# Reading a nanobody interface, swap by swap

The target was antibiotic biosynthesis monooxygenase from Acidisoma: MISSTTILRAKPGYEGAIREALLDLAEFVQSEETETVDFRILADEQDKAIFTLLGRFTSRAALDLHLNSGVMERFLWGAKSMLDGPMTLSMGEEIFAKPATR

The starting binder was a nanobody (VHH) of 114 residues: QVQLVESGGGLVQVGGSLRLSCVVSGSDFSPALIGWYRQAPGKRREMVADILPDGDTFYAGSVKGRFTISRDNAKKTSYLQMNNVKPEDTGVYYCRLYYRYSYWGQGTQVTVSS

Structure prediction before any mutation:
């Protein structure tokens, strides 16, 4: 199980547009990425410009499919006009995860 | 209040050409990303083309080489030039503005007849 964390900062005034673009990405992940077992988008509690994406993937291949999907390519291409600086991406093998209840 | 008004839709024969327009009011236009989407009956709305403030473009594979998106910042207008149209291009075409928020137009119908 491999997990990714991505942190984005929207330019001032673009917070809503980034949110909508992220929800477009989430719709694709939910409907098409069978090997993405968990995908979460967080609006930061203190800074409305910050969004965090959390993904859990069954394998490196599943992560690569997610990162190289057409919808991801389109998101990253469009985001360069709406983001304030570069994204932060961290990936790691899970060394512990508490199972969801149910 | 932000409004996006599409026009230029109609009936076009297979292999023909049509130009759609999207006029934006109530928002800054120059810093915005503009997108064109389409929806065929019984299908999901799909991305067709996007254009960045700097003029860089992105196309769906199904229209690449046939459609051209452009923008005129002075007129707050985006254009979608549709060439060599196919029956599968039939649908309602919407423009979308990404700026402070994401906004949609009402759509314009394009019908490709054989």
């Amino acid at each position: 199980m491999i997990s990714s964390t991505t942190i984005l900062r929207a330019k001032p005034g673009y917070e809503g547009a980034i949110r909508e673009a992220l929800l477009d990405l989430a719709e694709f992940v939910q409907s098409e990425e069978t090997e993405t077992v968990d995908f979460r988008i967080l609006a930061d509690e203190q800074d409305k410009a910050i969004f965090t994406l959390l993904g859990r993937f069954t394998s490196r291949a599943a992560l690569d499919l997610h990162l190289n999907s057409g919808v991801m390519e389109r998101f990253l291409w469009g985001a360069k006009s709406m983001l304030d600086g570069p994204m932060t991406l961290s990936m790691g093998e899970e060394i512990f995860a508490k199972p969801a209840t149910r | 209040q932000v409004q996006l008004v599409e026009s230029g839709g109609g009936l076009v024969q297979v292999g023909g050409s049509l130009r759609l327009s999207c006029v934006v009011s109530g928002s800054d236009f120059s810093p915005a990303l503009i997108g064109w989407y389409r929806q065929a009956p019984g299908k999901r709305r799909e991305m067709v083309a996007d254009i960045l403030p700097d003029g860089d473009t992105f196309y769906a594979g199904s229209v690449k080489g046939r459609f051209t998106i452009s923008r005129d910042n002075a007129k707050k207008t985006s254009y979608l030039q549709m060439n060599n149209v196919k029956p599968e291009d039939t649908g309602v075409y919407y423009c979308r503005l990404y700026y402070r928020y994401s906004y949609w137009g009402q759509g314009t119908q394009v019908t490709v007849s054989s």

Numbering is sequential along each chain and follows no antibody scheme. Every structure and outcome was computed from a modelled interface, so all statements about binding are predictions, not measurements.

The target's site was mostly helical. One stretch presented small A17 and A21 beside acidic E20 and D24, mainly facing the binder's CDR3. Another presented E73, R74, W77 and K80, mainly facing CDR2. Target Y14 lay in a neighbouring loop.

Each variant was built on, and compared with, the working design, meaning the best sequence so far.

## 1. Y101D

Binder Y101, in CDR3, only grazed target G16 and A17. With aspartate there, the modelled interface held steady, and the swap was not kept. D101 grazed the same pair, suggesting that the ring had contributed little.

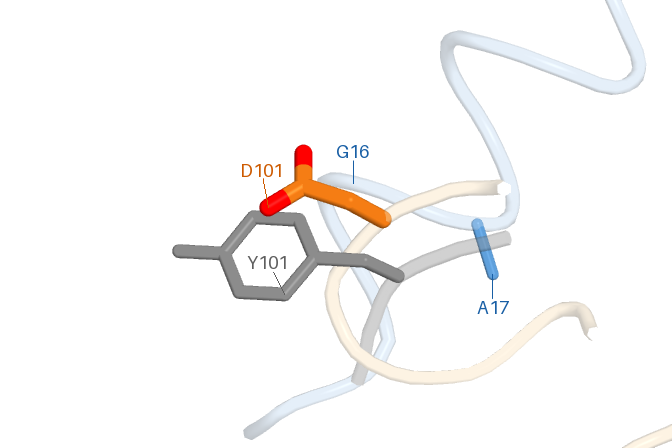
Y101D beside target G16 and A17, with the old side chain gray, the new one orange and target residues blue. Each close-up shows one of several predicted models, with close polar atoms joined by dashes; the discussion ignores those that don't recur across predictions.

## 2. L52Q

In CDR2, L52 rested against target W77 and K80. Glutamine left the modelled interface about level, so leucine stayed. Q52 still touched W77 and hydrogen-bonded to its backbone and to target S81, while binder Y98 lost its bond to target R74. Gains and losses may have cancelled.

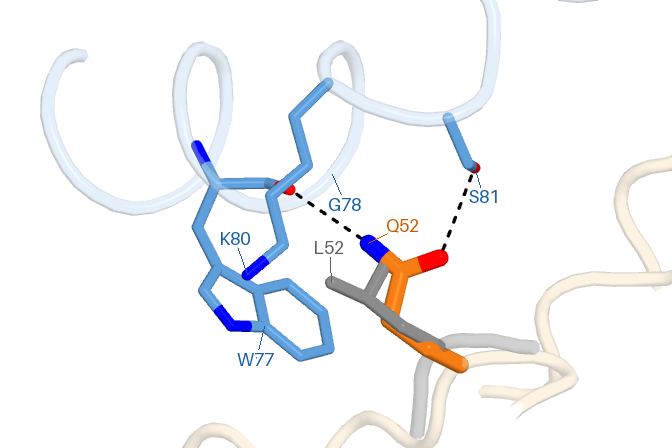
L52Q with target W77, G78, K80 and S81.

## 3. Y101H

Histidine replaced the CDR3 tyrosine that skimmed target G16 and A17. The modelled interface was essentially unchanged, and the working design stood. H101 made no lasting target contact, consistent with a peripheral position.

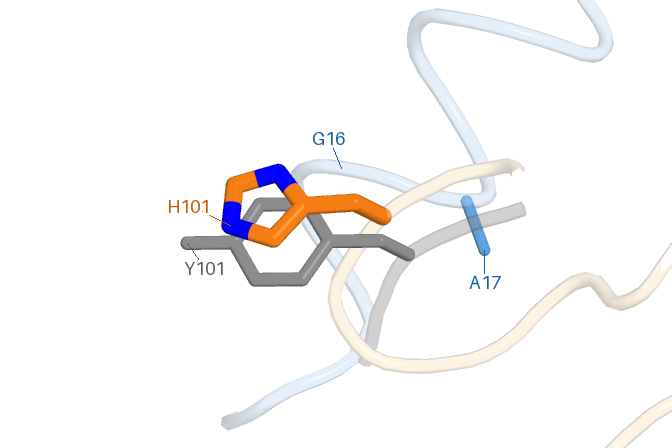
Y101H near target G16 and A17.

## 4. Y99N

Y99 of CDR3 lay against target Y14. Asparagine made no appreciable difference to the modelled interface and was not adopted. N99 formed a backbone-to-backbone hydrogen bond with target A17, perhaps offset by the loss of binder P31's backbone bond to target Y14.

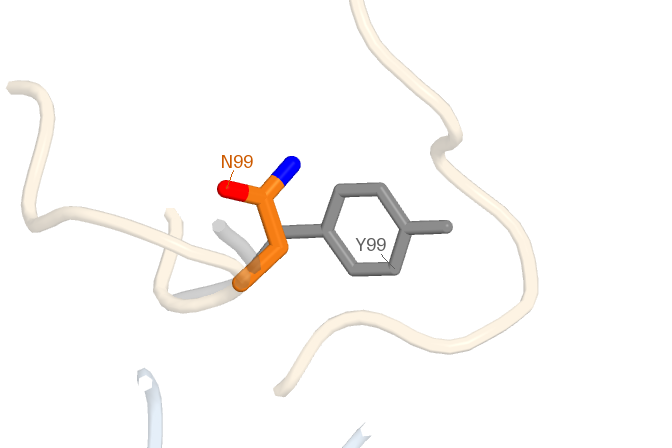
Y99N, with the old binder laid onto the new pose.

## 5. R96K+Y99H

Within CDR3, R96 formed a salt bridge with target D24, and Y99 touched target Y14. The modelled interface deteriorated, and both swaps were dropped. The variant could not be placed reliably on the target, so contacts offered no explanation and neither swap could be singled out.

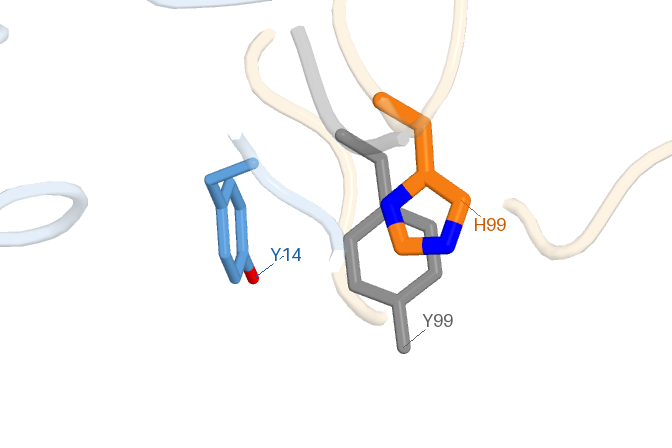
Y99H beside target Y14.

## 6. Y99A

This swap removed the CDR3 ring that leaned on target Y14. The modelled interface improved, and Y99A entered the working design.

The backbone of A99 hydrogen-bonded to that of target A17. Binder L33 gained contact with target W77 and binder S102 bonded to target E20, although binder R96 came near the like-charged target R74. Asparagine had made the same backbone bond without benefit, so alanine's small size may have helped by letting its neighbours settle.

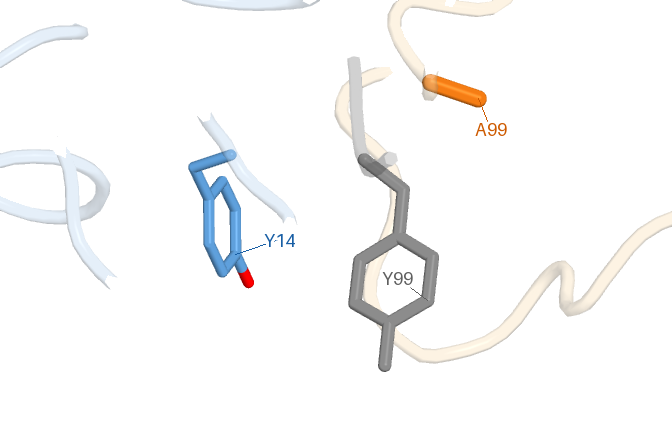
Y99A beside target Y14.

## 7. S102A

S102, in CDR3, touched target E20 and hydrogen-bonded to it. With alanine, the modelled interface deteriorated sharply, so serine was retained. A102 still touched E20 but lacked the bond, and binder L33 lost contact with target W77. The hydroxyl, a good partner for a carboxylate, probably helped anchor the loop.

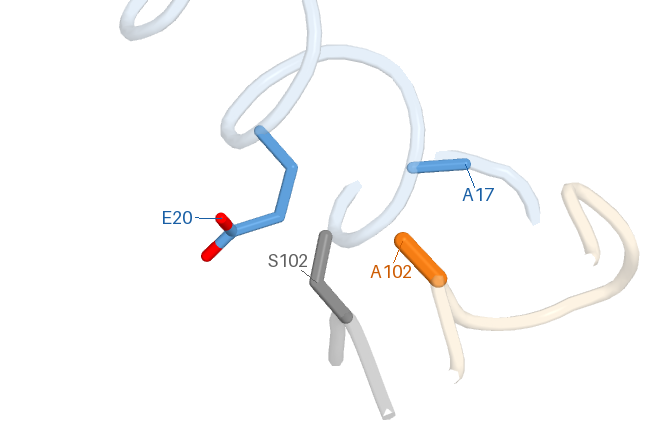
S102A with target A17 and E20.

## 8. D56L

D56 of CDR2 lay against target W77 and shared a hydrogen bond with it. Leucine caused a large deterioration in the modelled interface and was discarded. No dependable binding arrangement emerged. Leucine's side chain cannot hydrogen-bond, which plausibly outweighed any benefit of greater hydrophobicity.

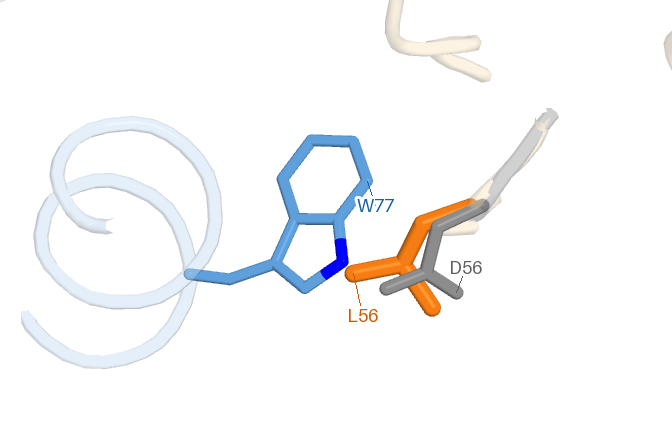
D56L near target W77, with the variant laid onto the earlier design's pose.

## 9. F58L

The ring of F58, in CDR2, spanned target E73, R74 and W77. The modelled interface deteriorated greatly with leucine, and phenylalanine stayed. The new contacts were uncertain, but a branched side chain may have been unable to cover the helix as a flat ring did.

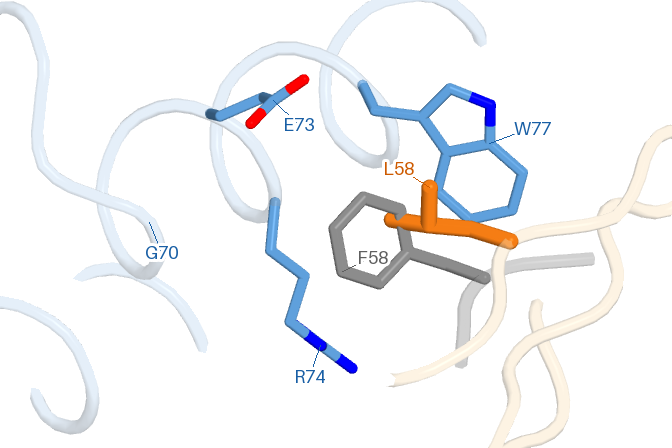
F58L with target G70, E73, R74 and W77.

## 10. R96E+R100Q

In the working design's CDR3, R96 formed salt bridges with target E20 and D24, while R100 brushed target G16. The modelled interface deteriorated severely, and neither swap was kept. The binder's placement was unresolved. Repulsion between E96 and the target's acids was a likely cause, though the pair did not isolate it.

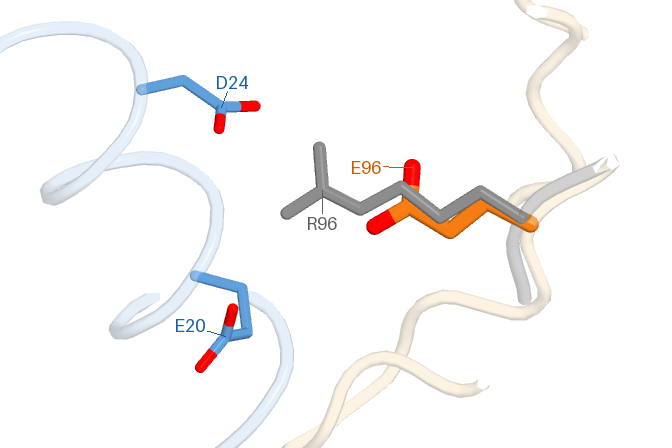
R96E near target E20 and D24, with the variant laid onto the earlier design's pose.

## 11. T57V+S102T

T57 in CDR2 scarcely reached target W77, whereas S102 in CDR3 touched and hydrogen-bonded to target E20. Together the swaps made the modelled interface deteriorate, and they were set aside.

V57 remained marginal, and T102 touched E20 without bonding. Binder R44 gained a salt bridge to target E27, but binder Y37 and R96 lost their links to target R74 and E20, respectively. Threonine's methyl may have misdirected its hydroxyl, although V57 could also have contributed.

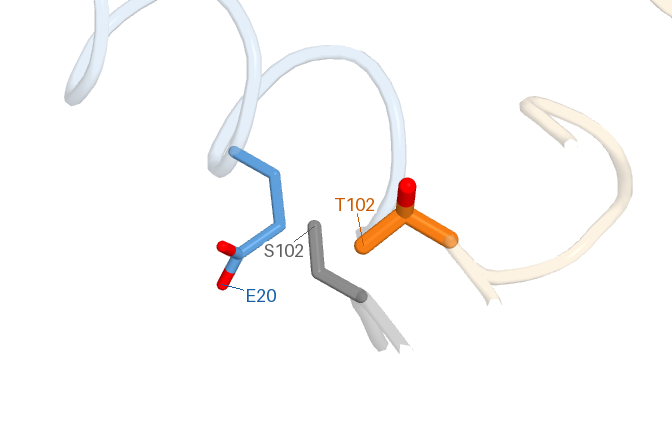
S102T beside target E20.

## 12. A99I

A99 in CDR3 met target A17 through a backbone hydrogen bond. On swapping to isoleucine, the modelled interface deteriorated, so alanine remained. I99 only skimmed target G16 and A17, and binder P31, L33 and Y37 lost interactions with target Y14, W77 and R74, respectively. Branching close to the backbone may have shifted how the binder sat.

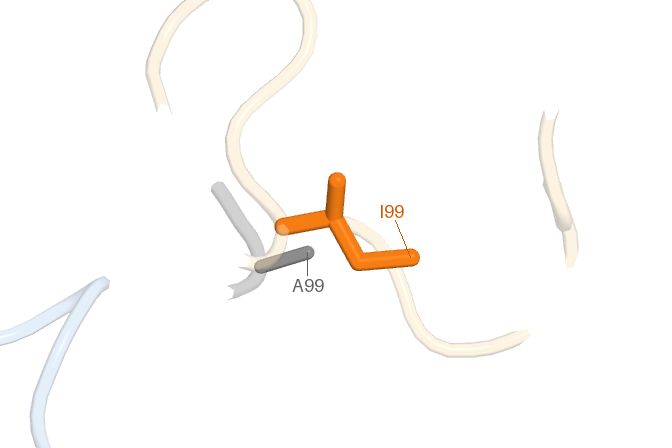
A close view of A99I.

## 13. F58R

Arginine replaced the CDR2 ring covering target E73, R74 and W77. A steep deterioration of the modelled interface followed, and the swap was rejected. No trustworthy geometry was obtained. Although arginine could in principle pair with E73, it probably fitted poorly beside positive R74 and could not replace the ring's packing.

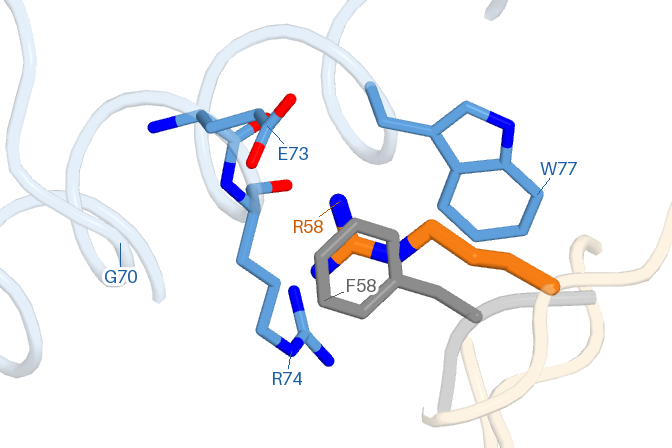
F58R with target G70, E73, R74 and W77.

## 14. T57S+F58S

Two CDR2 neighbours became serine: T57, which grazed target W77, and F58, which lay across target E73, R74 and W77. The modelled interface deteriorated heavily, leaving the working design as it was. The complex was too uncertain to assign contacts. Losing the ring would fit the earlier F58 results, but T57S was not tested alone.

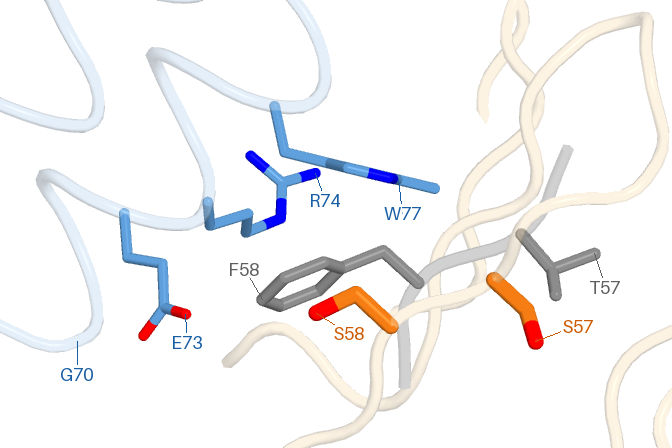
T57S+F58S with target G70, E73, R74 and W77.

## 15. L52A+R100N

L52 in CDR2 now contacted target W77 and S81, and R100 in CDR3 lightly touched target G16. The modelled interface improved, and both swaps joined Y99A in the working design.

A52 kept only the W77 contact, and N100 still just reached G16. These contacts did not explain the gain, and neither swap could be credited alone.

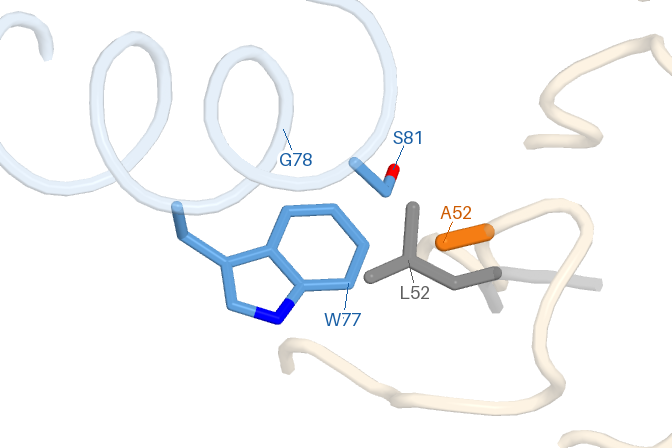
L52A with target W77, G78 and S81.

## 16. F58P+Y98W

F58 in CDR2 covered target E73, R74 and W77. Y98 in CDR3 touched target A17 and hydrogen-bonded to target D24 and R74. With both replaced, the modelled interface deteriorated drastically, and the pair was dropped.

P58 reached only target W77, W98 lay against target E20 and A21, and binder D56 lost a salt bridge to target K80. Reduced coverage by CDR2 was a plausible cause, though this variant could not separate the swaps.

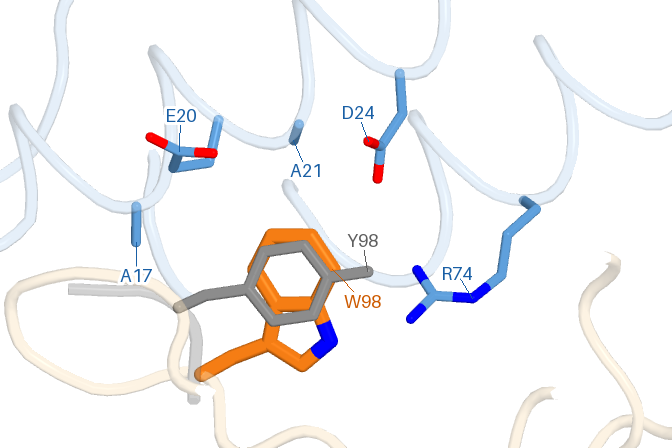
Y98W with target A17, E20, A21, D24 and R74.

## 17. S102A

This CDR3 swap returned in the updated working design, where S102 still touched and hydrogen-bonded to target E20. The modelled interface deteriorated, less steeply than before, and serine stayed. A102 kept the contact without the bond. New interactions of binder L33 with target G78 and binder R44 with target E32 apparently did not make up for it.

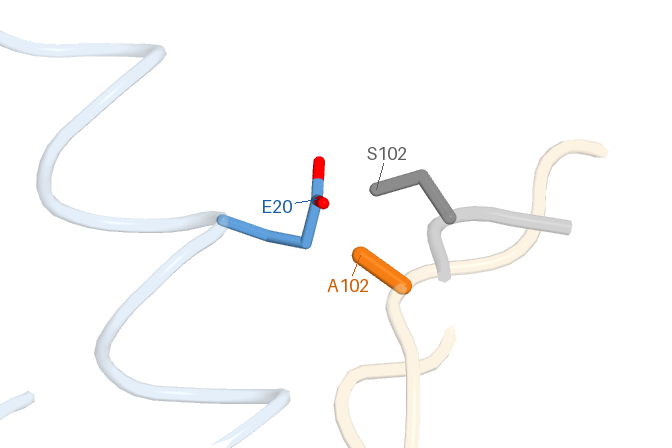
S102A beside target E20.

## 18. Y98W

Here the only swap was at CDR3's Y98, which contacted target A17 and hydrogen-bonded to target D24 and R74. The modelled interface improved, and W98 was carried forward.

The indole gave up both bonds but spread across target A17, E20 and A21. Binder L33 gained target G78 and M82, and the backbone bond to target A17 passed from binder A99 to N100. A broad ring probably suited the surface left open by the small alanines. The result also pointed to F58P as the liability in variant 16.

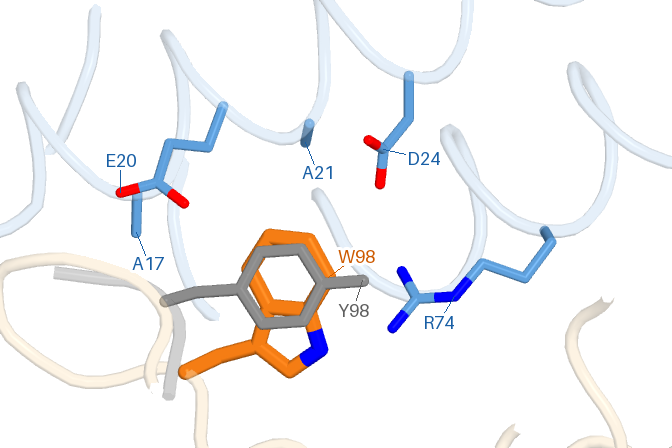
Y98W with target A17, E20, A21, D24 and R74.

## 19. D50V

D50 of CDR2 formed a salt bridge with target R74 and rested against target W77. The modelled interface deteriorated strongly with valine, which was not kept. V50 retained only the W77 contact, and binder R96 lost its bridge to target E20. Binder W98 gained a hydrogen bond to target D24, but depriving R74 of its countercharge probably mattered more.

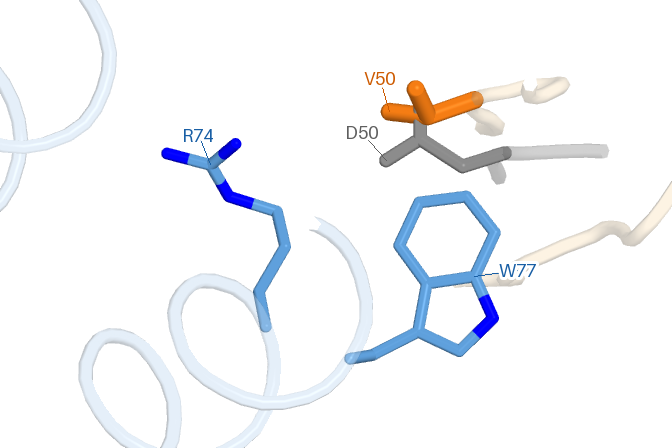
D50V with target R74 and W77.

## What this target wants from a binder

The best design carried L52A+Y98W+Y99A+R100N: QVQLVESGGGLVQVGGSLRLSCVVSGSDFSPALIGWYRQAPGKRREMVADIAPDGDTFYAGSVKGRFTISRDNAKKTSYLQMNNVKPEDTGVYYCRLWANYSYWGQGTQVTVSS

Its modelled interface was greatly improved over the start, and was predicted with moderate confidence.

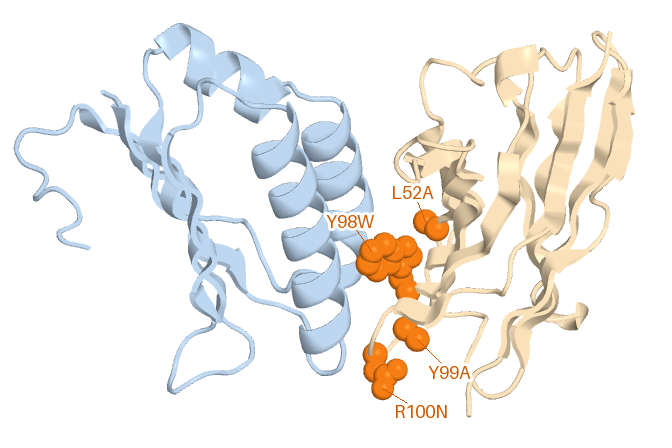
The final complex, with the target pale blue, the binder pale orange and side chains that differ from the start as orange spheres.

In CDR2, the predictions favored an aromatic ring supported by acids. Binder F58 covered target E73, R74 and W77, binder D50 paired with target R74, and binder D56 engaged target W77 and K80. Alanine sufficed at binder position 52, and L33 of CDR1 added hydrophobic contact nearby.

In CDR3, they favored broad W98 over target A17, E20 and A21, a small alanine at position 99, and a serine hydroxyl at 102 for target E20. Positive R96 complemented target E20 and D24, although it was never swapped alone. Binder position 101 tolerated both replacements tried.

The predictions argued against removing the binder's F58 ring, making D50 or D56 hydrophobic, placing branched isoleucine at 99, or giving up the hydrogen bond from S102.